Engineer: The site on ThiS, a sulfur carrier protein from Bacillales, mixes exposed hydrophobic side chains with charged residues and open backbone groups. A binder has to cover the greasy parts without stranding the polar ones away from water.

The target sequence is: MNIKVNEETMDVPADLKTIEDFRVHFNLAEKKAMIEHNEVALKPEEYEQTALAEGDQILVMRFVGGG

The starting minibinder, 85 residues long, is: SRREELRRSLRIAAIVYIRYRRKYGEGESAKEIDELIFLFLIEIMEYFGASVEEAREIAEKGFNEENRRVILNFLEKYEKWLASQ

A model of the two together, with the target as the first chain:
């Protein structure tokens, strides 16, 4: 599944279903961060309810570099 | 390139900060948002091994007025924080 993270295209596992799954995959669950999903700023209680889909654009604070 | 990735990371920090401050930037939420961009700036500077001078140049030459103002403001805070370590 291809998504954009901080304006870089990334191929991530297709079984990532939500923004919370994304946070766990990138080891972001342990820190406070600011996440915008398709230009919508998310509150923490919205992470598990927000679906992740092909072509989504995510801007994440506290995430630098590709690895 | 490293410099292009550094520029992108700094620009992302500014964009997200501006959007969150617009949406949530009142009272204590503003303080938390300011703390998070500052932590992100520290992470960016350490990851890329960037100097304040390099990051300032990138913002001054490459960013629109709004993003430039944000980054220059937090770089000044970062520079003072470094001096206090």
């Amino acid at each position: 599944m291809n998504i954009k993270v901080n304006e870089e295209t990334m191929d991530v596992p297709a079984d990532l279903k939500t923004i919370e799954d994304f946070r766990v995959h990138f080891n972001l669950a342990e820190k406070k961060a600011m996440i915008e999903h398709n230009e919508v700023a998310l509150k923490p209680e919205e992470y598990e309810q927000t679906a992740l889909a092909e072509g989504d654009q995510i801007l994440v604070m506290r995430f630098v570099g590709g690895g | 390139s490293r410099r292009e990735e550094l520029r992108r990371s700094l620009r992302i920090a500014a964009i997200v900060y501006i959007r969150y401050r617009r949406k949530y930037g009142e009272g204590e939420s503003a303080k938390e948002i300011d703390e998070l961009i500052f932590l992100f700036l520290i992470e960016i500077m350490e990851y890329f091994g960037a100097s304040v001078e390099e990051a300032r140049e990138i913002a001054e030459k490459g960013f629109n007025e709004e993003n430039r103002r944000v980054i220059l403001n937090f770089l000044e805070k970062y520079e003072k924080w470094l001096a206090s370590q």

Analyst: The structures here are computed, and every statement about binding is a prediction from a modeled interface, not a measurement. Each mutant is compared with the parent, meaning the best design so far.

Engineer: In the binder's second helix, Leu36 rests against the target's Lys32 and Met34. What does L36F do?

Analyst: It is expected to leave affinity about the same, so the parent stays. The phenylalanine keeps both neighbors and reaches target Ala33, but binder Glu43 loses its packing against target Arg62, and binder Phe48 leaves target Val64. The gain and losses may cancel.

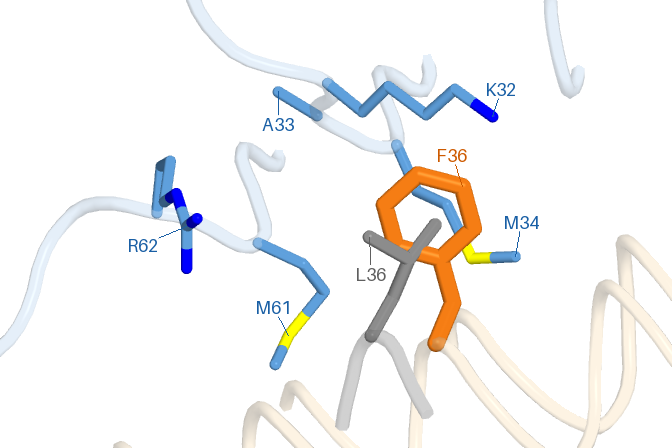
L36F, with the old side chain in gray, the new one in orange, and target residues including Lys32, Ala33 and Met34 in blue. In every panel, a dashed line is a polar contact in that particular model; the description keeps to bonds found in a majority of the models.

Engineer: Binder Phe40 lies over the target's Met61, Arg62 and Val64. How does F40D fare?

Analyst: This replacement is expected to reduce affinity. The mutant has no reliable pose, so its contacts are unknown. Aspartate might seem a partner for that arginine, but it probably cannot make up for a broad hydrophobic ring.

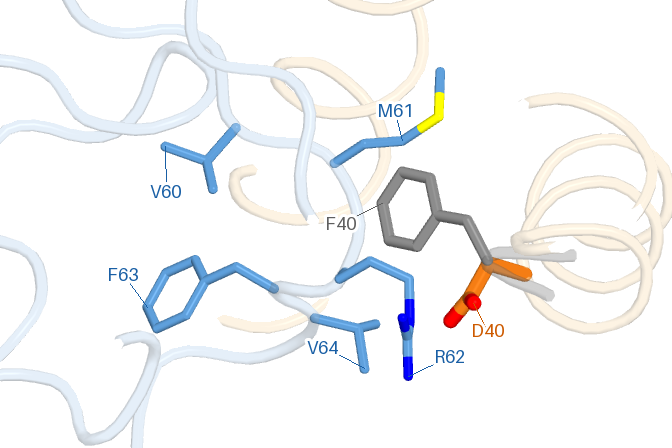
F40D laid onto the parent's pose, beside target Met61, Arg62, Phe63 and Val64.

Engineer: What about E32L? The binder's Glu32 forms a salt bridge with target Lys32.

Analyst: A large reduction in affinity is expected, and the binder cannot be placed with confidence. Leucine cannot pair with the lysine's charge, though that one contact may not explain so large an effect.

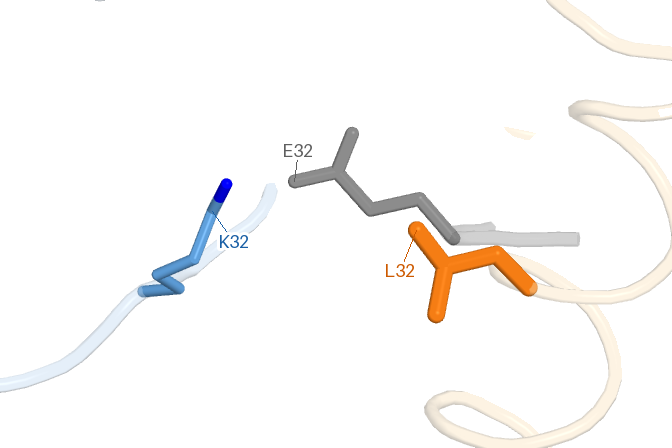
E32L laid onto the parent's pose, near target Lys32.

Engineer: In the binder's first helix, Tyr20 touches target Met34, Ile35, Glu36 and Ala41, and hydrogen bonds to the backbone of Ile35 and Leu42. What happens with Y20N?

Analyst: It is expected to reduce affinity sharply, and no dependable pose emerges. Asparagine can form hydrogen bonds, but it is probably too short to reach those partners or fill the ring's space.

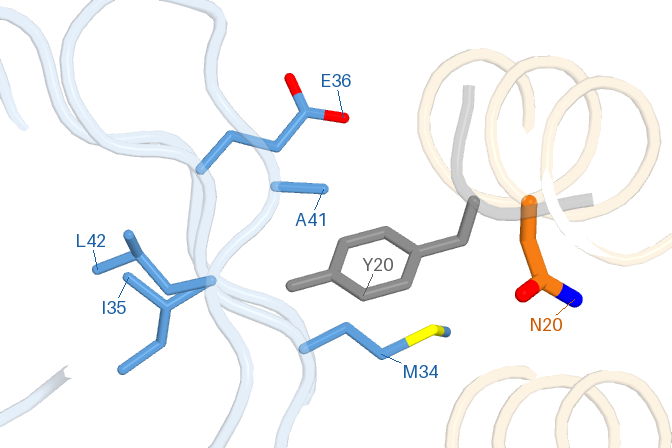
Y20N laid onto the parent's pose, among target Met34, Ile35, Ala41 and Leu42.

Engineer: Binder Tyr24 sits against target Ala41 and Lys43, with a hydrogen bond to the Ala41 backbone. And Y24F?

Analyst: That is expected to enhance affinity, and the mutant becomes the parent. Phe24 gives up the hydrogen bond but touches target Leu42 as well as Ala41 and Lys43, while binder Glu43 loses its packing against target Arg62. Without a hydroxyl to accommodate, the ring may settle better against this loop.

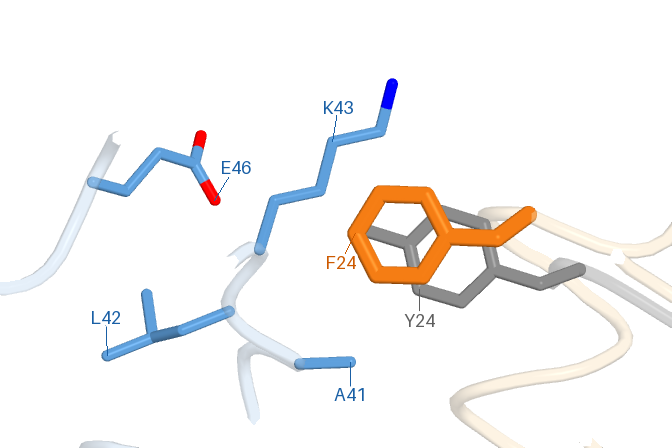
Y24F beside target Ala41, Leu42, Lys43 and Glu46.

Engineer: In this parent, Tyr20 contacts target Met34, Ile35 and Ala41 and keeps both backbone hydrogen bonds. What does Y20L give?

Analyst: Affinity is expected to fall steeply, with no trustworthy pose to inspect. Hydrophobicity alone seems insufficient here, since leucine is shorter than tyrosine and branched where the ring is flat.

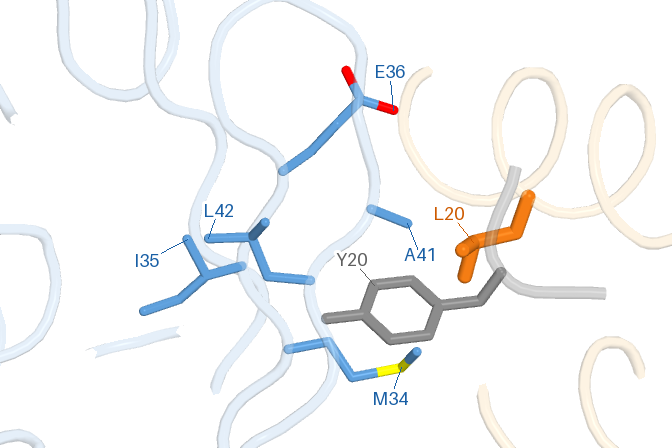
Y20L among target Met34, Ile35, Glu36, Ala41 and Leu42.

Engineer: Binder Lys23 touches target Ala41, hydrogen bonds to its backbone and forms a salt bridge with target Glu46. How does K23R compare?

Analyst: It is expected to enhance affinity greatly, so the parent now carries Y24F+K23R. Arg23 makes the same hydrogen bond and salt bridge, without the packing against Ala41. The contacts alone do not explain the gain, but arginine's longer reach and several hydrogen bond donors may serve both partners with better geometry.

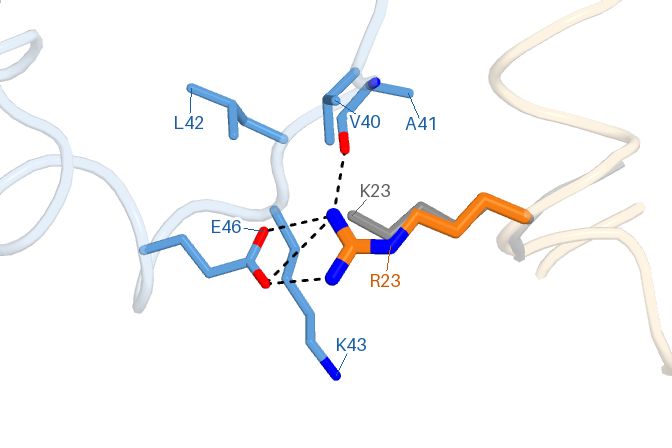
K23R near target Ala41, Leu42, Lys43 and Glu46.

Engineer: The binder's Phe40 now spans target Met34, Met61, Arg62 and Phe63. What follows from F40L?

Analyst: The expected result is a large reduction in affinity. Leu40 reaches only Met61. Taken with the aspartate mutant, this suggests that the position needs a side chain broad enough to bridge several target residues.

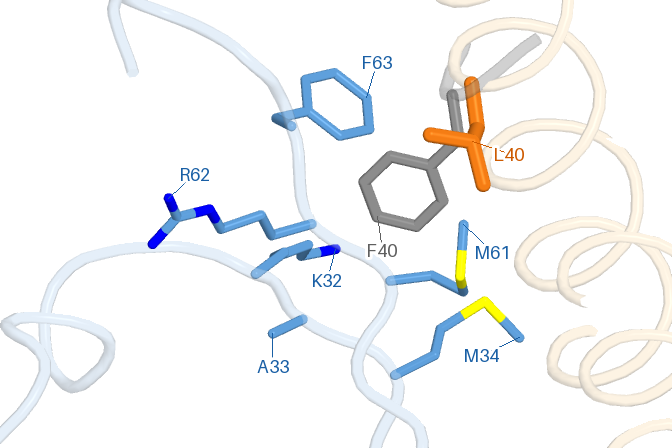
F40L with target Met34, Met61, Arg62 and Phe63.

Engineer: Binder Val16 nestles among target Met34, Glu36, Leu59 and Met61. What does V16L change?

Analyst: Predicted affinity hardly moves, and the parent keeps valine. Leucine trades target Glu36 for Val60, and binder Ile44 gains a contact with target Met61. The patch apparently accepts an extra carbon without rewarding it.

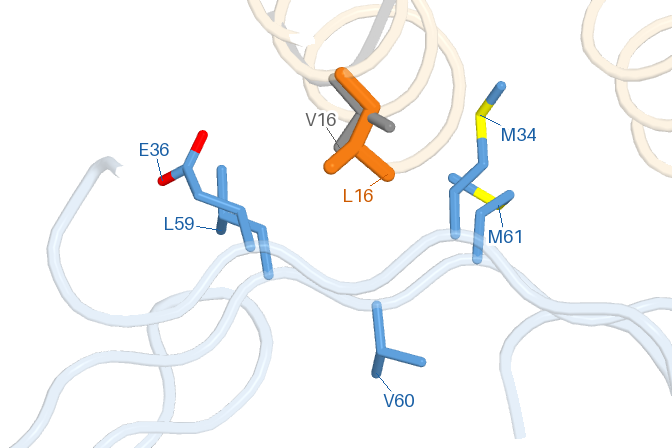
V16L facing target Met34, Glu36, Leu59, Val60 and Met61.

Engineer: Binder Tyr20 now touches target Met34, Ile35, Glu36, Ala41 and Leu42, alongside its backbone hydrogen bonds. What about Y20R?

Analyst: It is expected to reduce affinity. Arginine preserves the hydrogen bonds to Ile35 and Leu42, but its packing shrinks to Met34 and Ala41, and binder Val16 loses target Glu36. Those bonds seem unable to substitute for the ring's fit.

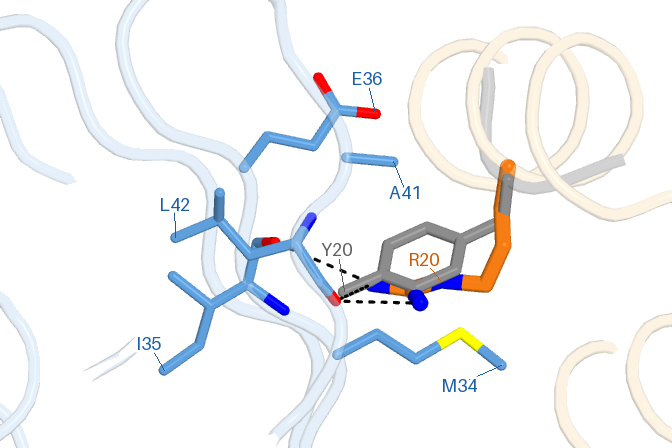
Y20R beside target Met34, Ile35, Ala41 and Leu42.

Engineer: The binder's Ile12 meets target Asn6, Glu7, Leu59 and Met61. How does I12V turn out?

Analyst: A large loss of affinity is predicted. Valine holds Asn6 and Leu59 but misses Glu7 and Met61. Elsewhere, binder Arg23 gains packing against target Ala41, and binder Glu43 loses it against target Val64. Isoleucine's extra carbon probably supplies reach that matters here.

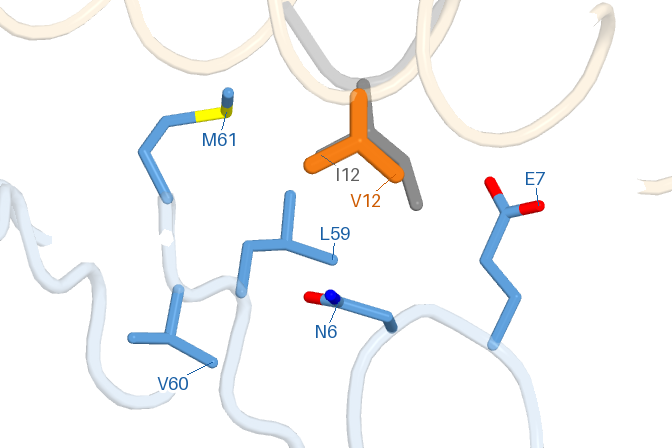
I12V near target Asn6, Glu7, Leu59 and Met61.

Engineer: Binder Phe24 lies along target Ala41, Leu42 and Lys43. With Arg23 beside it, what does the reversal F24Y do?

Analyst: It is expected to reduce affinity strongly. Tyrosine hydrogen bonds to the backbone of Ala41 and Lys43 but packs only against Lys43. Distant contacts shift too: binder Glu43 gains a salt bridge to target Arg62, for example, while binder Leu39 loses target Phe63 and binder Phe40 trades target Met34 for Val64. Satisfying the hydroxyl may pull the whole binder into a poorer fit.

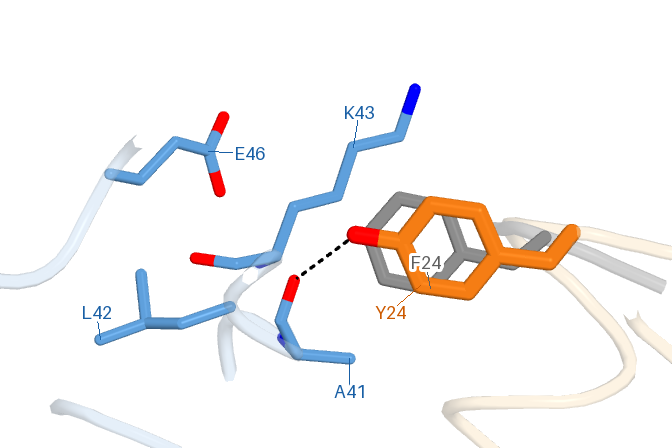
F24Y alongside target Ala41, Leu42 and Lys43.

Engineer: The parent's Tyr20 still bridges the target strand at Ile35 and the loop at Leu42. What does Y20L do in this background?

Analyst: Again it is expected to reduce affinity greatly, and the pose is uncertain. Arginine at binder position 23 apparently cannot compensate for the missing ring.

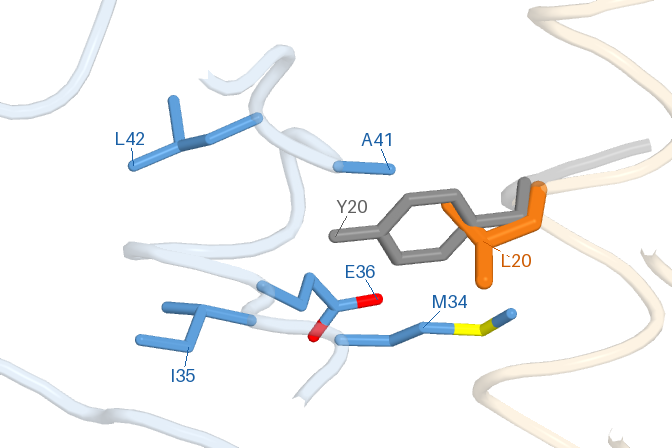
Y20L with target Met34, Ile35, Glu36, Ala41 and Leu42.

Engineer: Binder Ile37 touches only target Met34. What is the prediction for I37L?

Analyst: Much lower affinity is expected, with no credible placement of the binder. One contact does little to explain that. The two side chains are the same size, so moving the branch point may disturb packing, perhaps between the binder's own helices.

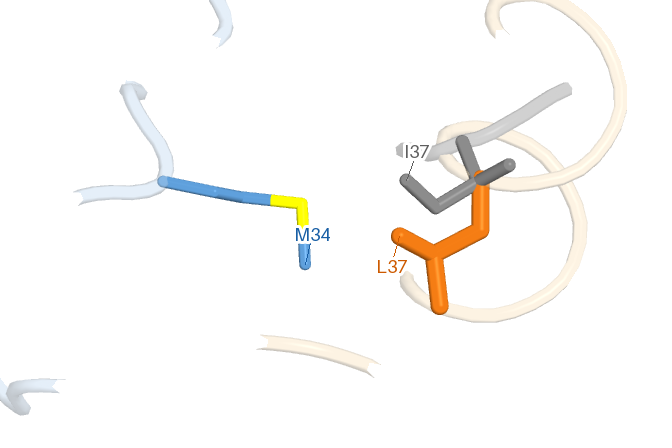
I37L laid onto the parent's pose, next to target Met34.

Engineer: The binder's Arg8 lies against target Glu8 and forms a salt bridge with it. What comes of R8T?

Analyst: Affinity is expected to stay about level, and the parent is unchanged. Threonine loses the salt bridge and only grazes target Glu7. That charge pair may contribute little, as is common where water competes for both partners.

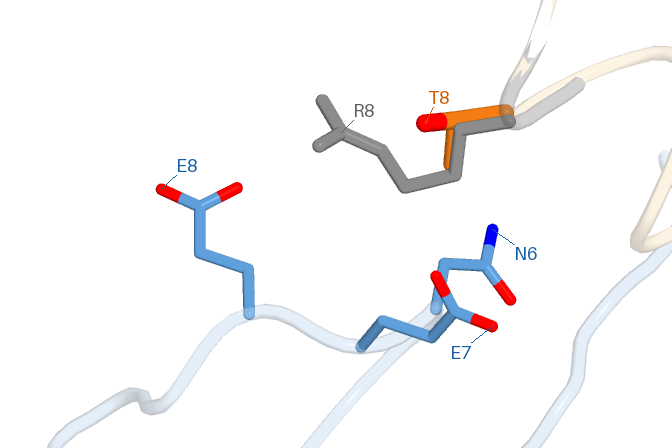
R8T near target Asn6, Glu7 and Glu8.

Engineer: Binder Leu39 leans on target Phe63. And L39S?

Analyst: This one is expected to reduce affinity. Serine makes no lasting target contact, binder Glu43 loses its packing against target Val64, and binder Glu5 comes near the like charge of target Glu8. Uncovering the Phe63 ring is a likely cost.

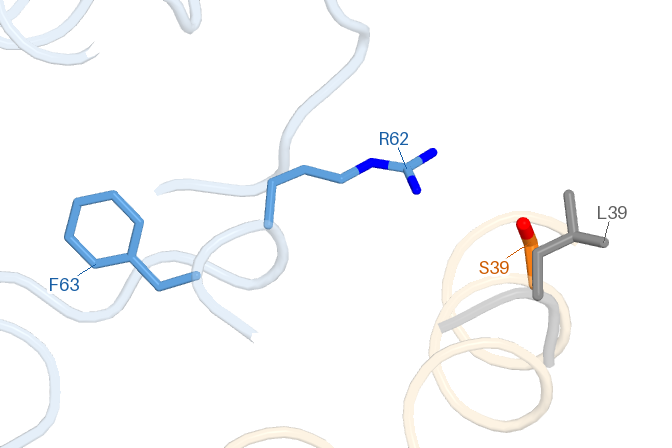
L39S beside target Arg62 and Phe63.

Engineer: Back at binder Arg8, paired with target Glu8, what does R8F do?

Analyst: Reduced affinity is expected. The ring moves onto target Asn6 and Glu7, while binder Ile12 loses target Asn6 and Leu59. Since threonine also gives up the salt bridge and is tolerated, the likelier cause is the bulky ring displacing Ile12.

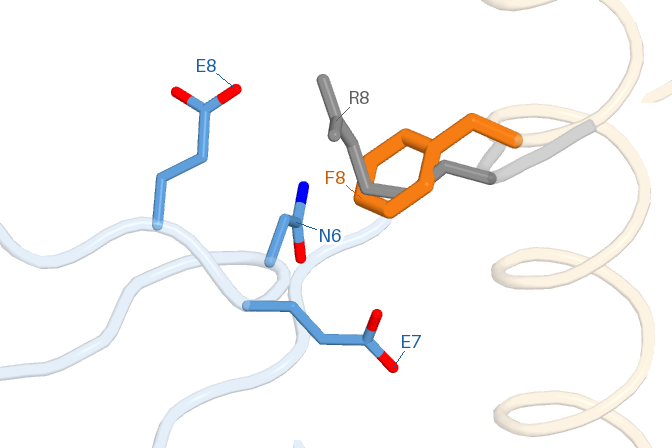
R8F with target Asn6, Glu7 and Glu8.

Engineer: Binder Tyr20 has both its ring contacts and its hydrogen bonds to target Ile35 and Leu42. How does Y20F compare?

Analyst: It is expected to leave affinity essentially unchanged, so tyrosine stays. Phenylalanine loses both bonds but still touches target Met34, Ile35, Glu36, Ala41 and Leu42. Set beside asparagine, leucine and arginine, it points to the aromatic ring as the feature that counts.

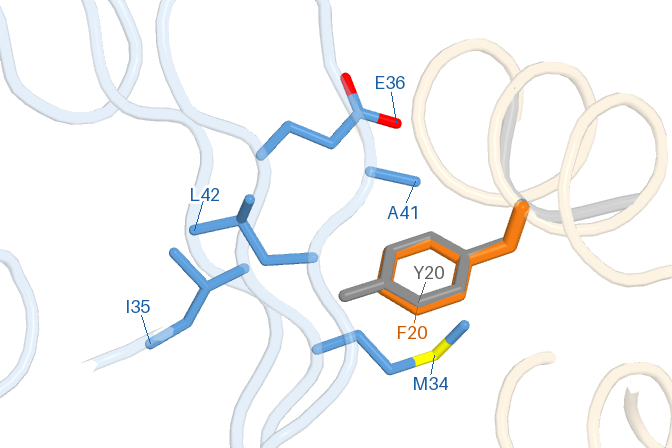
Y20F among target Met34, Ile35, Glu36, Ala41 and Leu42.

Engineer: Binder Glu43 contacts target Phe63 and Val64 and hydrogen bonds to the Val64 backbone. What happens with E43N?

Analyst: The replacement is expected to enhance affinity and is carried forward. Asn43 keeps the Phe63 contact and a backbone bond to Val64, though it no longer packs against that valine, and binder Tyr47 gains target Gly65. A shorter, neutral amide may be cheaper to remove from water and may let the target's tail lie closer.

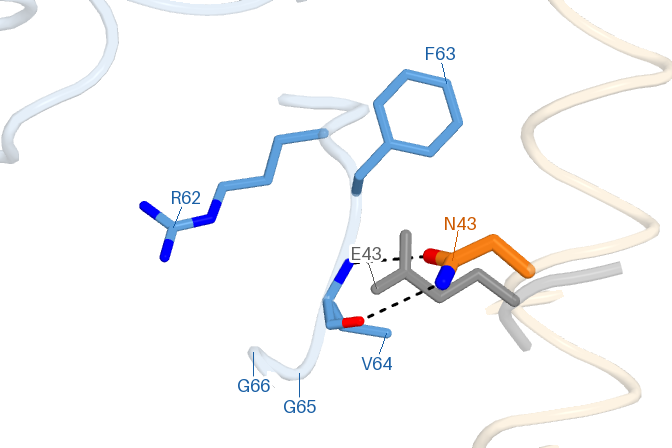
E43N beside target Phe63, Val64 and Gly65.

Engineer: Which design comes out best overall?

Analyst: The one carrying K23R+Y24F+E43N. Its modeled interface is confident, and it is expected to bind far more tightly than the starting design.

Its sequence is: SRREELRRSLRIAAIVYIRYRRRFGEGESAKEIDELIFLFLINIMEYFGASVEEAREIAEKGFNEENRRVILNFLEKYEKWLASQ

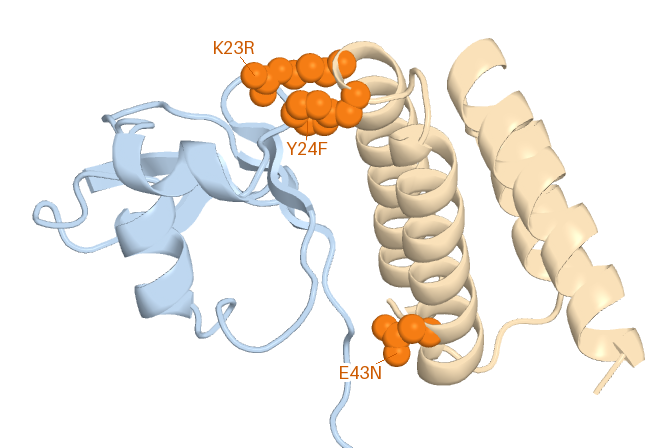
The final complex, with the target in pale blue, the binder in pale orange, and the K23R, Y24F and E43N side chains as orange spheres.

Engineer: So what does this target want from a binder?

Analyst: The predictions favor a closely fitted hydrophobic core over target Met34, Leu59, Met61 and Phe63. On the binder, that means aromatic rings at 20 and 40, isoleucine at 12 and 37, and leucine at 39. Along the target's Ala41 loop, they favor phenylalanine at binder position 24 and arginine at 23, which links the loop's backbone to target Glu46. Asparagine at binder position 43 suits the target's tail.

Binder position 16 tolerates leucine, 36 tolerates phenylalanine, and 8 tolerates threonine but not phenylalanine. The predictions argue against shrinking the core side chains, restoring the hydroxyl at 24, or swapping binder Glu32 for leucine. At both 20 and 24, they favor a well-seated ring over backbone hydrogen bonds made at the expense of packing.